Interviewer: The target is Activator of Hsp90 ATPase homologue 1/2-like C-terminal domain-containing protein, from Acidobacteriota.

Target sequence: MCKTITQKVRFRAAPSAVYDLLVSATDEIGRRFRMGEGSGIVVDLAPATRVVRAWREADYPEGVFSMAAFTLRPTETGAELTLTHRGVPKALIPRTEERWRRDYWEPMKRTLTAAASG

Starting minibinder: MKEEHRKQLRLYWEVFFVLIRIFTEHRRNGLTKEEIRKKFKKLKKKYKKKNPKAAEFIEKLEKVLVKKGPDSKARALEVLEDLLDFIQEEEDQ

Computed backbone of the complex, before any changes:
């Protein structure tokens, strides 16, 4: 049974500020990336708008990738990020859903709130 | 039977990775129709007999990329996502 992880998160920061936390200066379409527990290939980049990564982690079966897509739209108070993460090995889905929230969205909110006040 | 299934799954994942590499090369460098056809000719030859279903996805992506319309990127990503969905369904069998 195939399941797609979909999460929506709002930030009190512009889409460009959120994008800059997701994408390092060395990220480039076709280049390998490393981001927390994830690694793989940058598939698409559209500044302030969209990031797509072929994503795997150390305990994925050999040669297996998922596809993590991040899209950003402006809101009246900042930005909304939509994560669509397809193809995560079934047993790893609960861990992956929790990890996005705990290790990515929550720290990003703190970083972006601190930056807004400065 | 399980061994053959695992071999076919590995071939699907090989194809997924190769198609990602070609798509990203095209996005970065802007491959010509001729370059695309050349790369895909080799790929189709390699997988045609080994895994006809994977070869279908290979051909699907080639057609999208050679068309080069404003929708080409979105259509190509759809093919890659469809292949990923297909592989996940195959893993459940």
């Amino acid at each position: 049974m195939c399941k797609t992880i979909t999460q929506k998160v709002r930030f009190r920061a512009a889409p460009s500020a959120v994008y800059d936390l997701l994408v390092s200066a060395t990220d480039e379409i076709g280049r390998r990336f490393r981001m927390g527990e994830g690694s793989g290939i940058v598939v698409d980049l559209a500044p302030a708008t969209r990031v797509v990564r072929a994503w795997r982690e150390a305990d994925y079966p050999e040669g297996v990738f998922s596809m993590a897509a991040f899209t950003l739209r402006p809101t009246e108070t900042g930005a909304e990020l939509t994560l669509t993460h397809r193809g995560v090995p079934k047993a790893l889905i609960p861990r992956t859903e929790e990890r996005w929230r705990r290790d990515y969205w929550e720290p990003m909110k703190r970083t972006l709130t601190a930056a807004a006040s400065g | 039977m399980k061994e053959e299934h695992r071999k076919q799954l590995r071939l699907y994942w090989e194809v997924f990775f190769v198609l990602i590499r070609i798509f990203t090369e095209h996005r970065r460098n802007g491959l010509t129709k001729e370059e695309i056809r050349k790369k895909f000719k080799k790929l189709k030859k390699k997988y045609k007999k080994k895994n006809p279903k994977a070869a279908e996805f290979i051909e699907k992506l080639e057609k999208v990329l050679v068309k080069k319309g404003p929708d080409s990127k979105a259509r190509a990503l759809e093919v890659l996502e469809d292949l990923l969905d297909f592989i996940q369904e195959e893993e459940d069998q």

Designer: All structures and binding effects here come from computational prediction, not laboratory measurement.

Interviewer: The first step is D92S, in the binder's helix 4, where D92 grazes the target's M1. What is the expected effect?

Designer: Essentially no effect on binding is expected. Serine also just brushes M1, so this peripheral charge seems to matter little. The starting design remains the parent, the best so far.

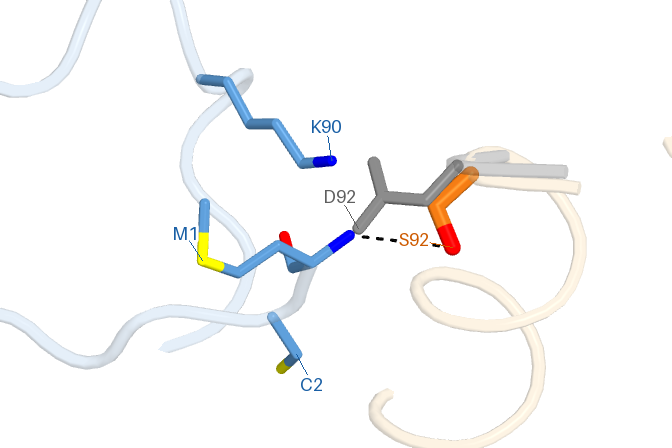
D92S beside target M1, C2 and K90, with the old side chain gray, the new one orange and target residues blue. In every panel, a dashed line is a polar contact in that particular model; only those that persist from model to model count as bonds in the text.

Interviewer: In helix 1, I20 rests against the target's I41 and V43. Does I20V gain or lose affinity?

Designer: Neither; predicted affinity is about the same. Valine keeps I41 but loses V43, suggesting this hydrophobic patch tolerates a shorter side chain. The parent keeps isoleucine.

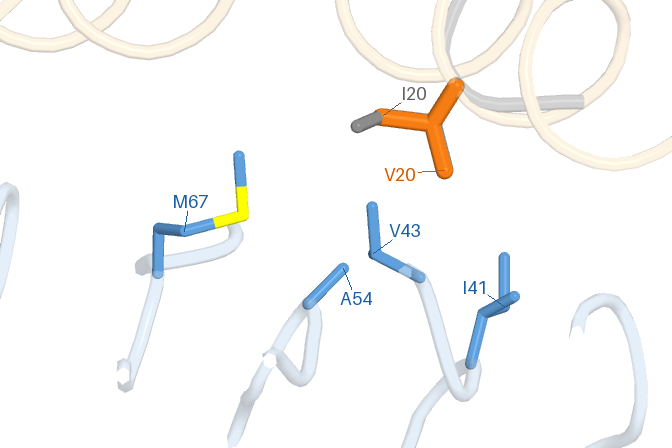
I20V with target I41, V43, A54 and M67.

Interviewer: Q88, in helix 4, touches the target's C2 and G87 and hydrogen-bonds to the G87 backbone. Is Q88D a gain, a loss or neutral?

Designer: A predicted gain, and it is carried forward. Aspartate only skims target K3 and G87, so the contacts offer little explanation. Its negative charge may suit the nearby lysine.

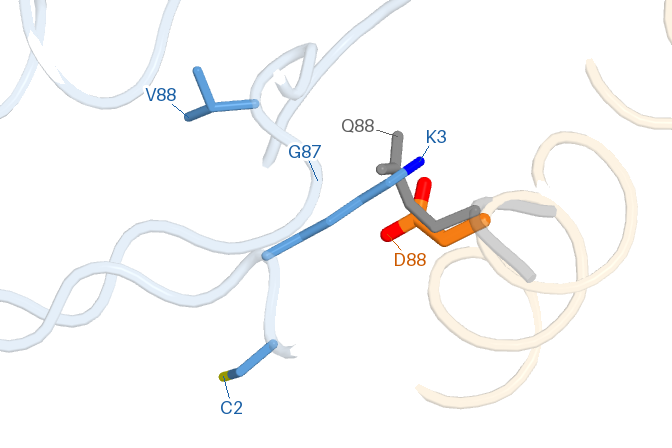
Q88D with target C2, K3, G87 and V88.

Interviewer: K73, also in helix 4, lies against the target's D44 and forms a salt bridge with it. What should K73R do?

Designer: It is expected to enhance binding, and joins Q88D in the parent. Arginine retains the bridge, despite sitting near the target's positive R50. Its broad guanidinium group may engage D44 better.

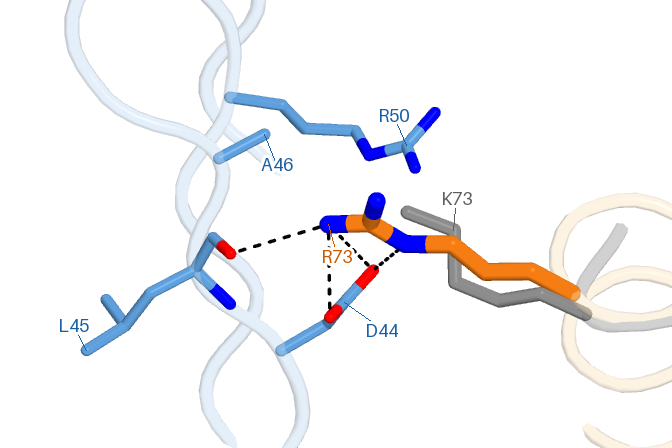
K73R with target D44, L45, A46 and R50.

Interviewer: In this parent, D88 contacts the target's C2. How does affinity respond to the reversal, D88Q?

Designer: Predicted affinity falls, so aspartate stays. Glutamine touches both C2 and G87, yet fares worse. Both directions favor aspartate, perhaps for its charge or shorter reach.

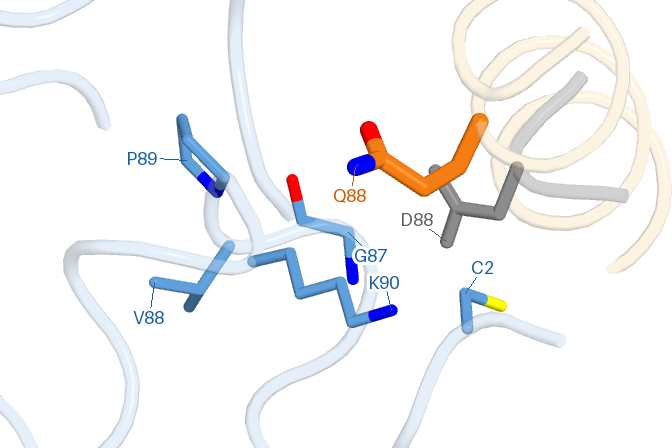
D88Q with target C2, G87, V88, P89 and K90.

Interviewer: R27, in helix 1, leans on the target's I29 and makes a salt bridge to D44. How would you label R27I?

Designer: A predicted loss, so arginine remains. Isoleucine keeps I29 and gives up the bridge, but that need not be the cause. Its branch next to the backbone may fit this helical site poorly.

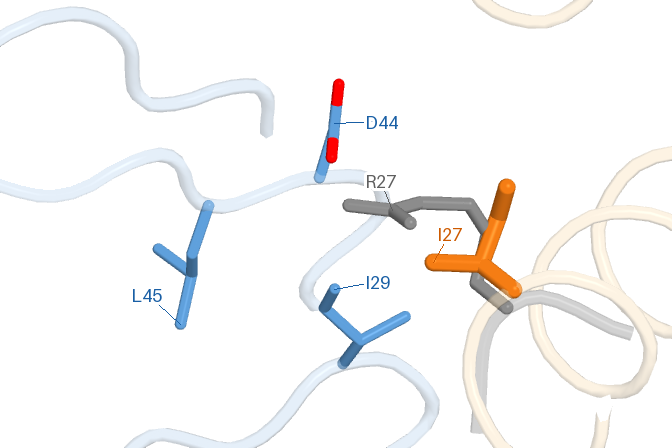
R27I with target I29, D44 and L45.

Interviewer: L84, in helix 4, nestles against the target's S66, M67, R86 and G87. What do you expect from L84F?

Designer: Binding is expected to diminish sharply, and the parent keeps leucine. Phenylalanine retains those neighbors and adds target F65, while the binder's E81 loses M67. The rigid ring may be too bulky to seat well.

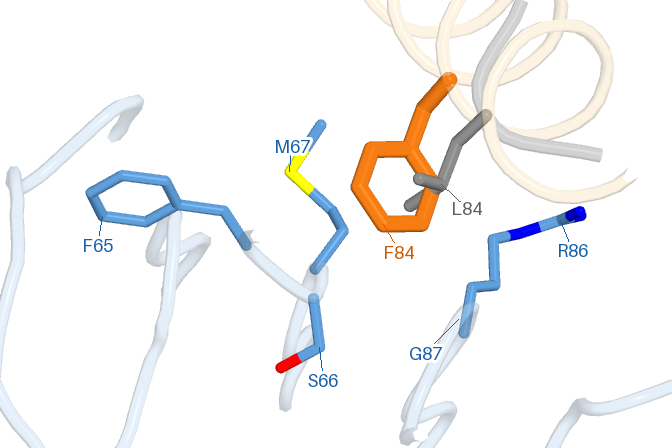
L84F with target F65, S66, M67, R86 and G87.

Interviewer: Nearby, the binder's E81 lies against the target's M67 and R86. Does E81V gain or lose affinity?

Designer: It loses a great deal in the prediction, so glutamate stays. Valine touches the same residues, but cannot offer R86 a negative charge and is less suited to a helix. Either could contribute.

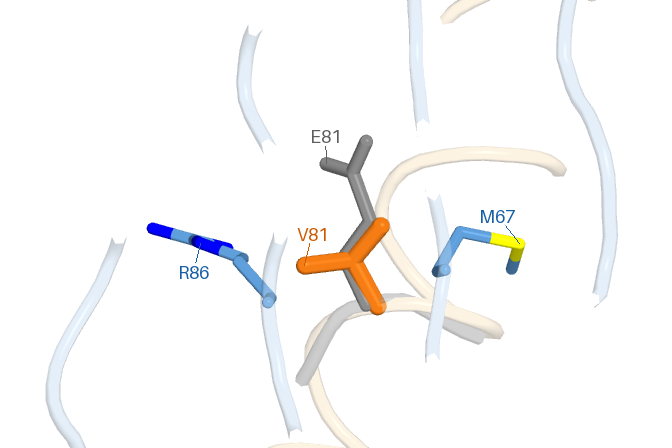
E81V with target M67 and R86.

Interviewer: W13, in helix 1, sits against V64 and F65 in a target loop. Where does W13H fall?

Designer: It is a large predicted gain, and enters the parent. Histidine touches only V64, while the binder's F16 picks up M67 and its I20 picks up I41 and V43. The smaller ring may let the helix settle better against the target.

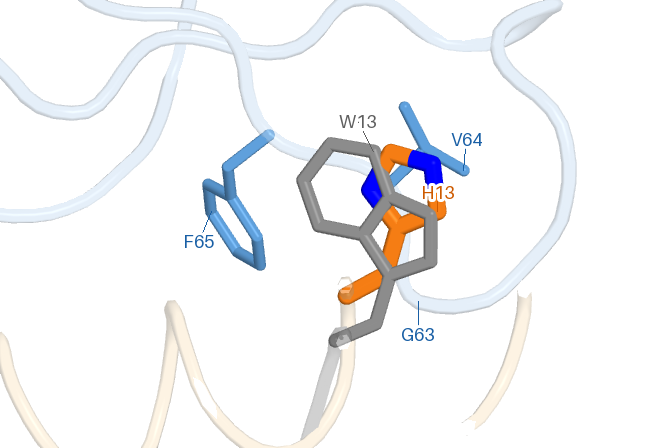
W13H with target G63, V64 and F65.

Interviewer: F16, one helical turn along, now contacts the target's F65 and M67. What is the outlook for F16R?

Designer: It is expected to weaken binding severely. The model finds no reliable bound arrangement, so I cannot describe new contacts. A charge probably suits these nonpolar neighbors badly. Phenylalanine is retained.

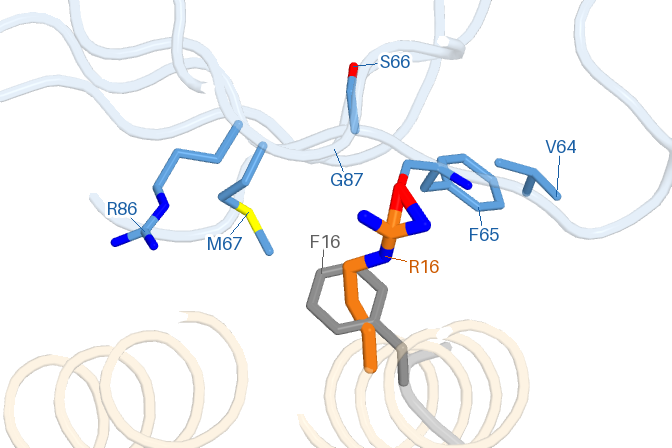
F16R with target V64, F65, S66, M67, R86 and G87.

Interviewer: The parent's H13 rests on the target's V64. Which way does H13V move affinity?

Designer: Far down, by prediction, so histidine stays. Valine touches target G63 instead, while the binder's F16 loses F65 and its I20 loses A54. Shrinking the side chain is evidently not enough; histidine's intermediate size, flat shape or polarity may matter.

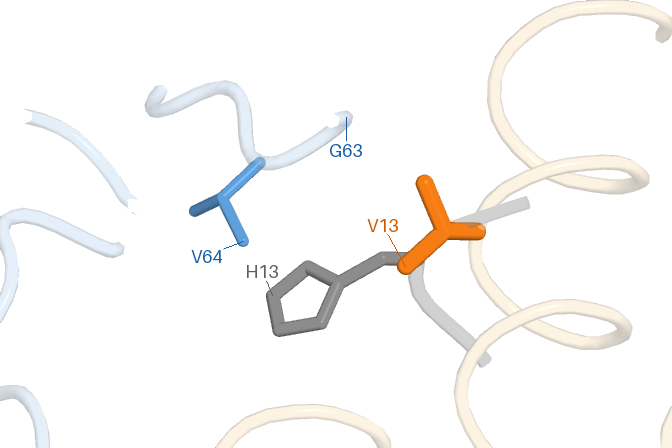
H13V with target G63 and V64.

Interviewer: R27 still touches the target's I29 and pairs with D44. Is R27Q a gain, a loss or neutral?

Designer: Neutral in the model, leaving the parent unchanged. Glutamine keeps I29 and trades the salt bridge for a hydrogen bond to the target's V43 backbone. The charge appears dispensable.

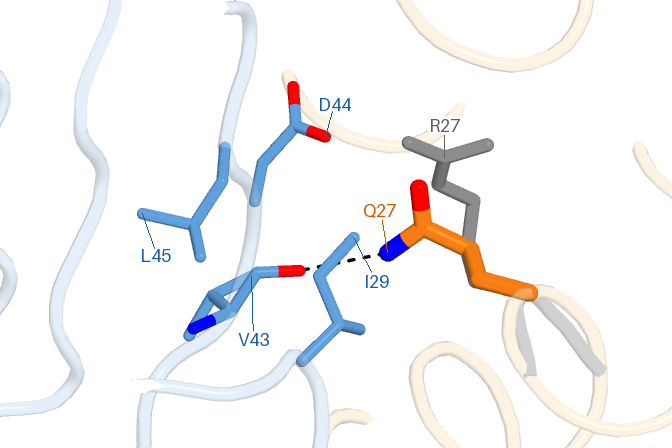
R27Q with target I29, V43, D44 and L45.

Interviewer: F23, in helix 1, touches the target's V43. What effect should F23A have?

Designer: Little or none is expected. Alanine makes no consistent contact, so the ring probably contributes little, perhaps because the binder's I20 and T24 also cover V43. The parent keeps F23.

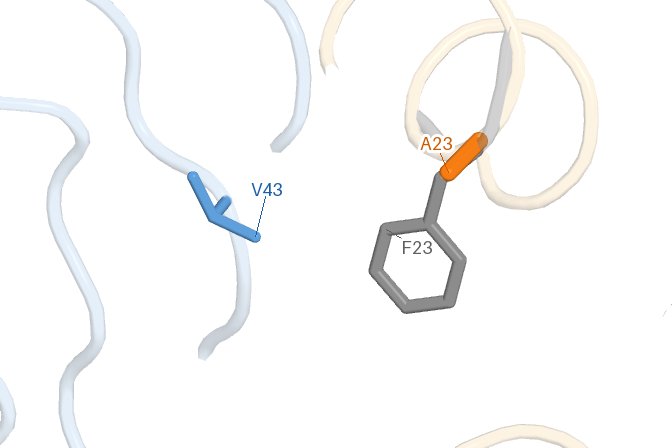
F23A with target V43.

Interviewer: L84 currently contacts the target's M67 and R86. Does L84G gain or lose affinity?

Designer: It loses predicted affinity, and is not adopted. Glycine only grazes target R86 and G87, and several helix 1 contacts shift. It probably leaves a gap and loosens helix 4. Leucine thus beats both a larger and a smaller residue.

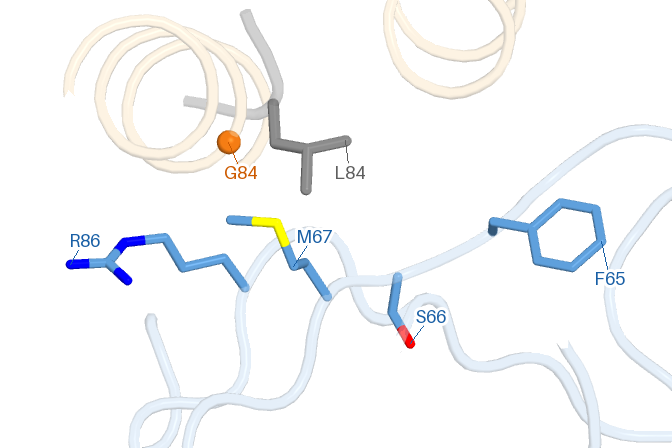
L84G with target F65, S66, M67 and R86.

Interviewer: How would you classify R27M, replacing the arginine that contacts the target's I29 and bridges to D44?

Designer: Predicted neutral, so the parent stands. Methionine keeps I29 with no bridge or replacement hydrogen bond. Arginine, glutamine and methionine are all long and flexible, which may be what isoleucine lacks, although that comparison involves an earlier parent.

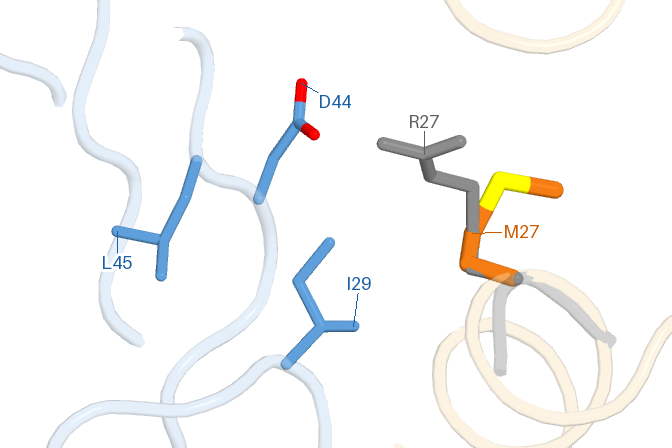
R27M with target I29, D44 and L45.

Interviewer: F16 lies against the target's F65 and M67. What do you expect from F16Y?

Designer: No appreciable change in binding is expected, and phenylalanine stays. Tyrosine keeps both contacts and hydrogen-bonds to the target's S66 backbone, while the binder's E81 loses M67. The shared aromatic ring seems to be what counts.

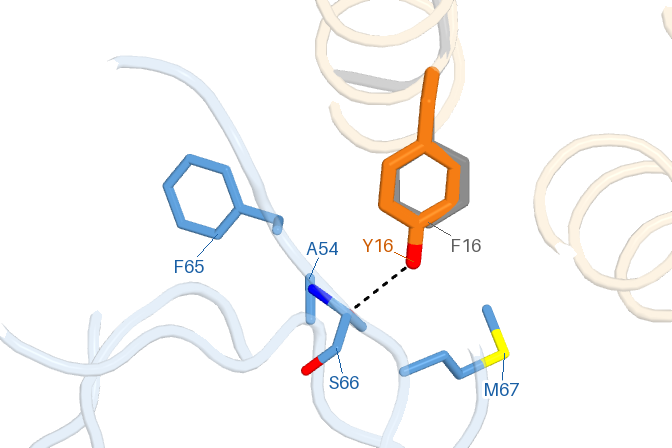
F16Y with target A54, F65, S66 and M67.

Interviewer: Which design comes out best overall?

Designer: The one carrying W13H, K73R and Q88D. It is predicted to bind far better than the start, with a confidently modelled interface.

Its sequence: MKEEHRKQLRLYHEVFFVLIRIFTEHRRNGLTKEEIRKKFKKLKKKYKKKNPKAAEFIEKLEKVLVKKGPDSRARALEVLEDLLDFIDEEEDQ

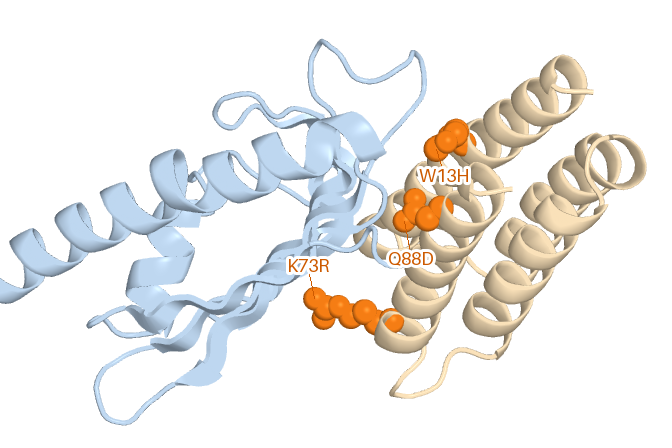
The final complex, with the target pale blue, the binder pale orange and the side chains that differ from the start as orange spheres.

Interviewer: What does this target want from a binder?

Designer: The predictions favor a well-fitted nonpolar center flanked by complementary charges. On binder helix 1, that means histidine at 13 against target V64, an aromatic ring at 16 against F65 and M67, and isoleucine or valine at 20 against I41. Position 27 favors a long, flexible side chain beside target I29, charged or not.

On helix 4, they favor arginine at 73 for target D44, leucine at 84 against M67 and R86, and aspartate at 88 near K3. Glutamate at 81 forms a salt bridge with target R86 in the final model. Binder positions 23 and 92 tolerate the smaller residues tried.

The predictions argue against tryptophan or valine at 13, arginine at 16, isoleucine at 27, valine at 81, phenylalanine or glycine at 84, and glutamine at 88. They also caution against adding bulk just to reach more of the target, since size and fit appear to matter more.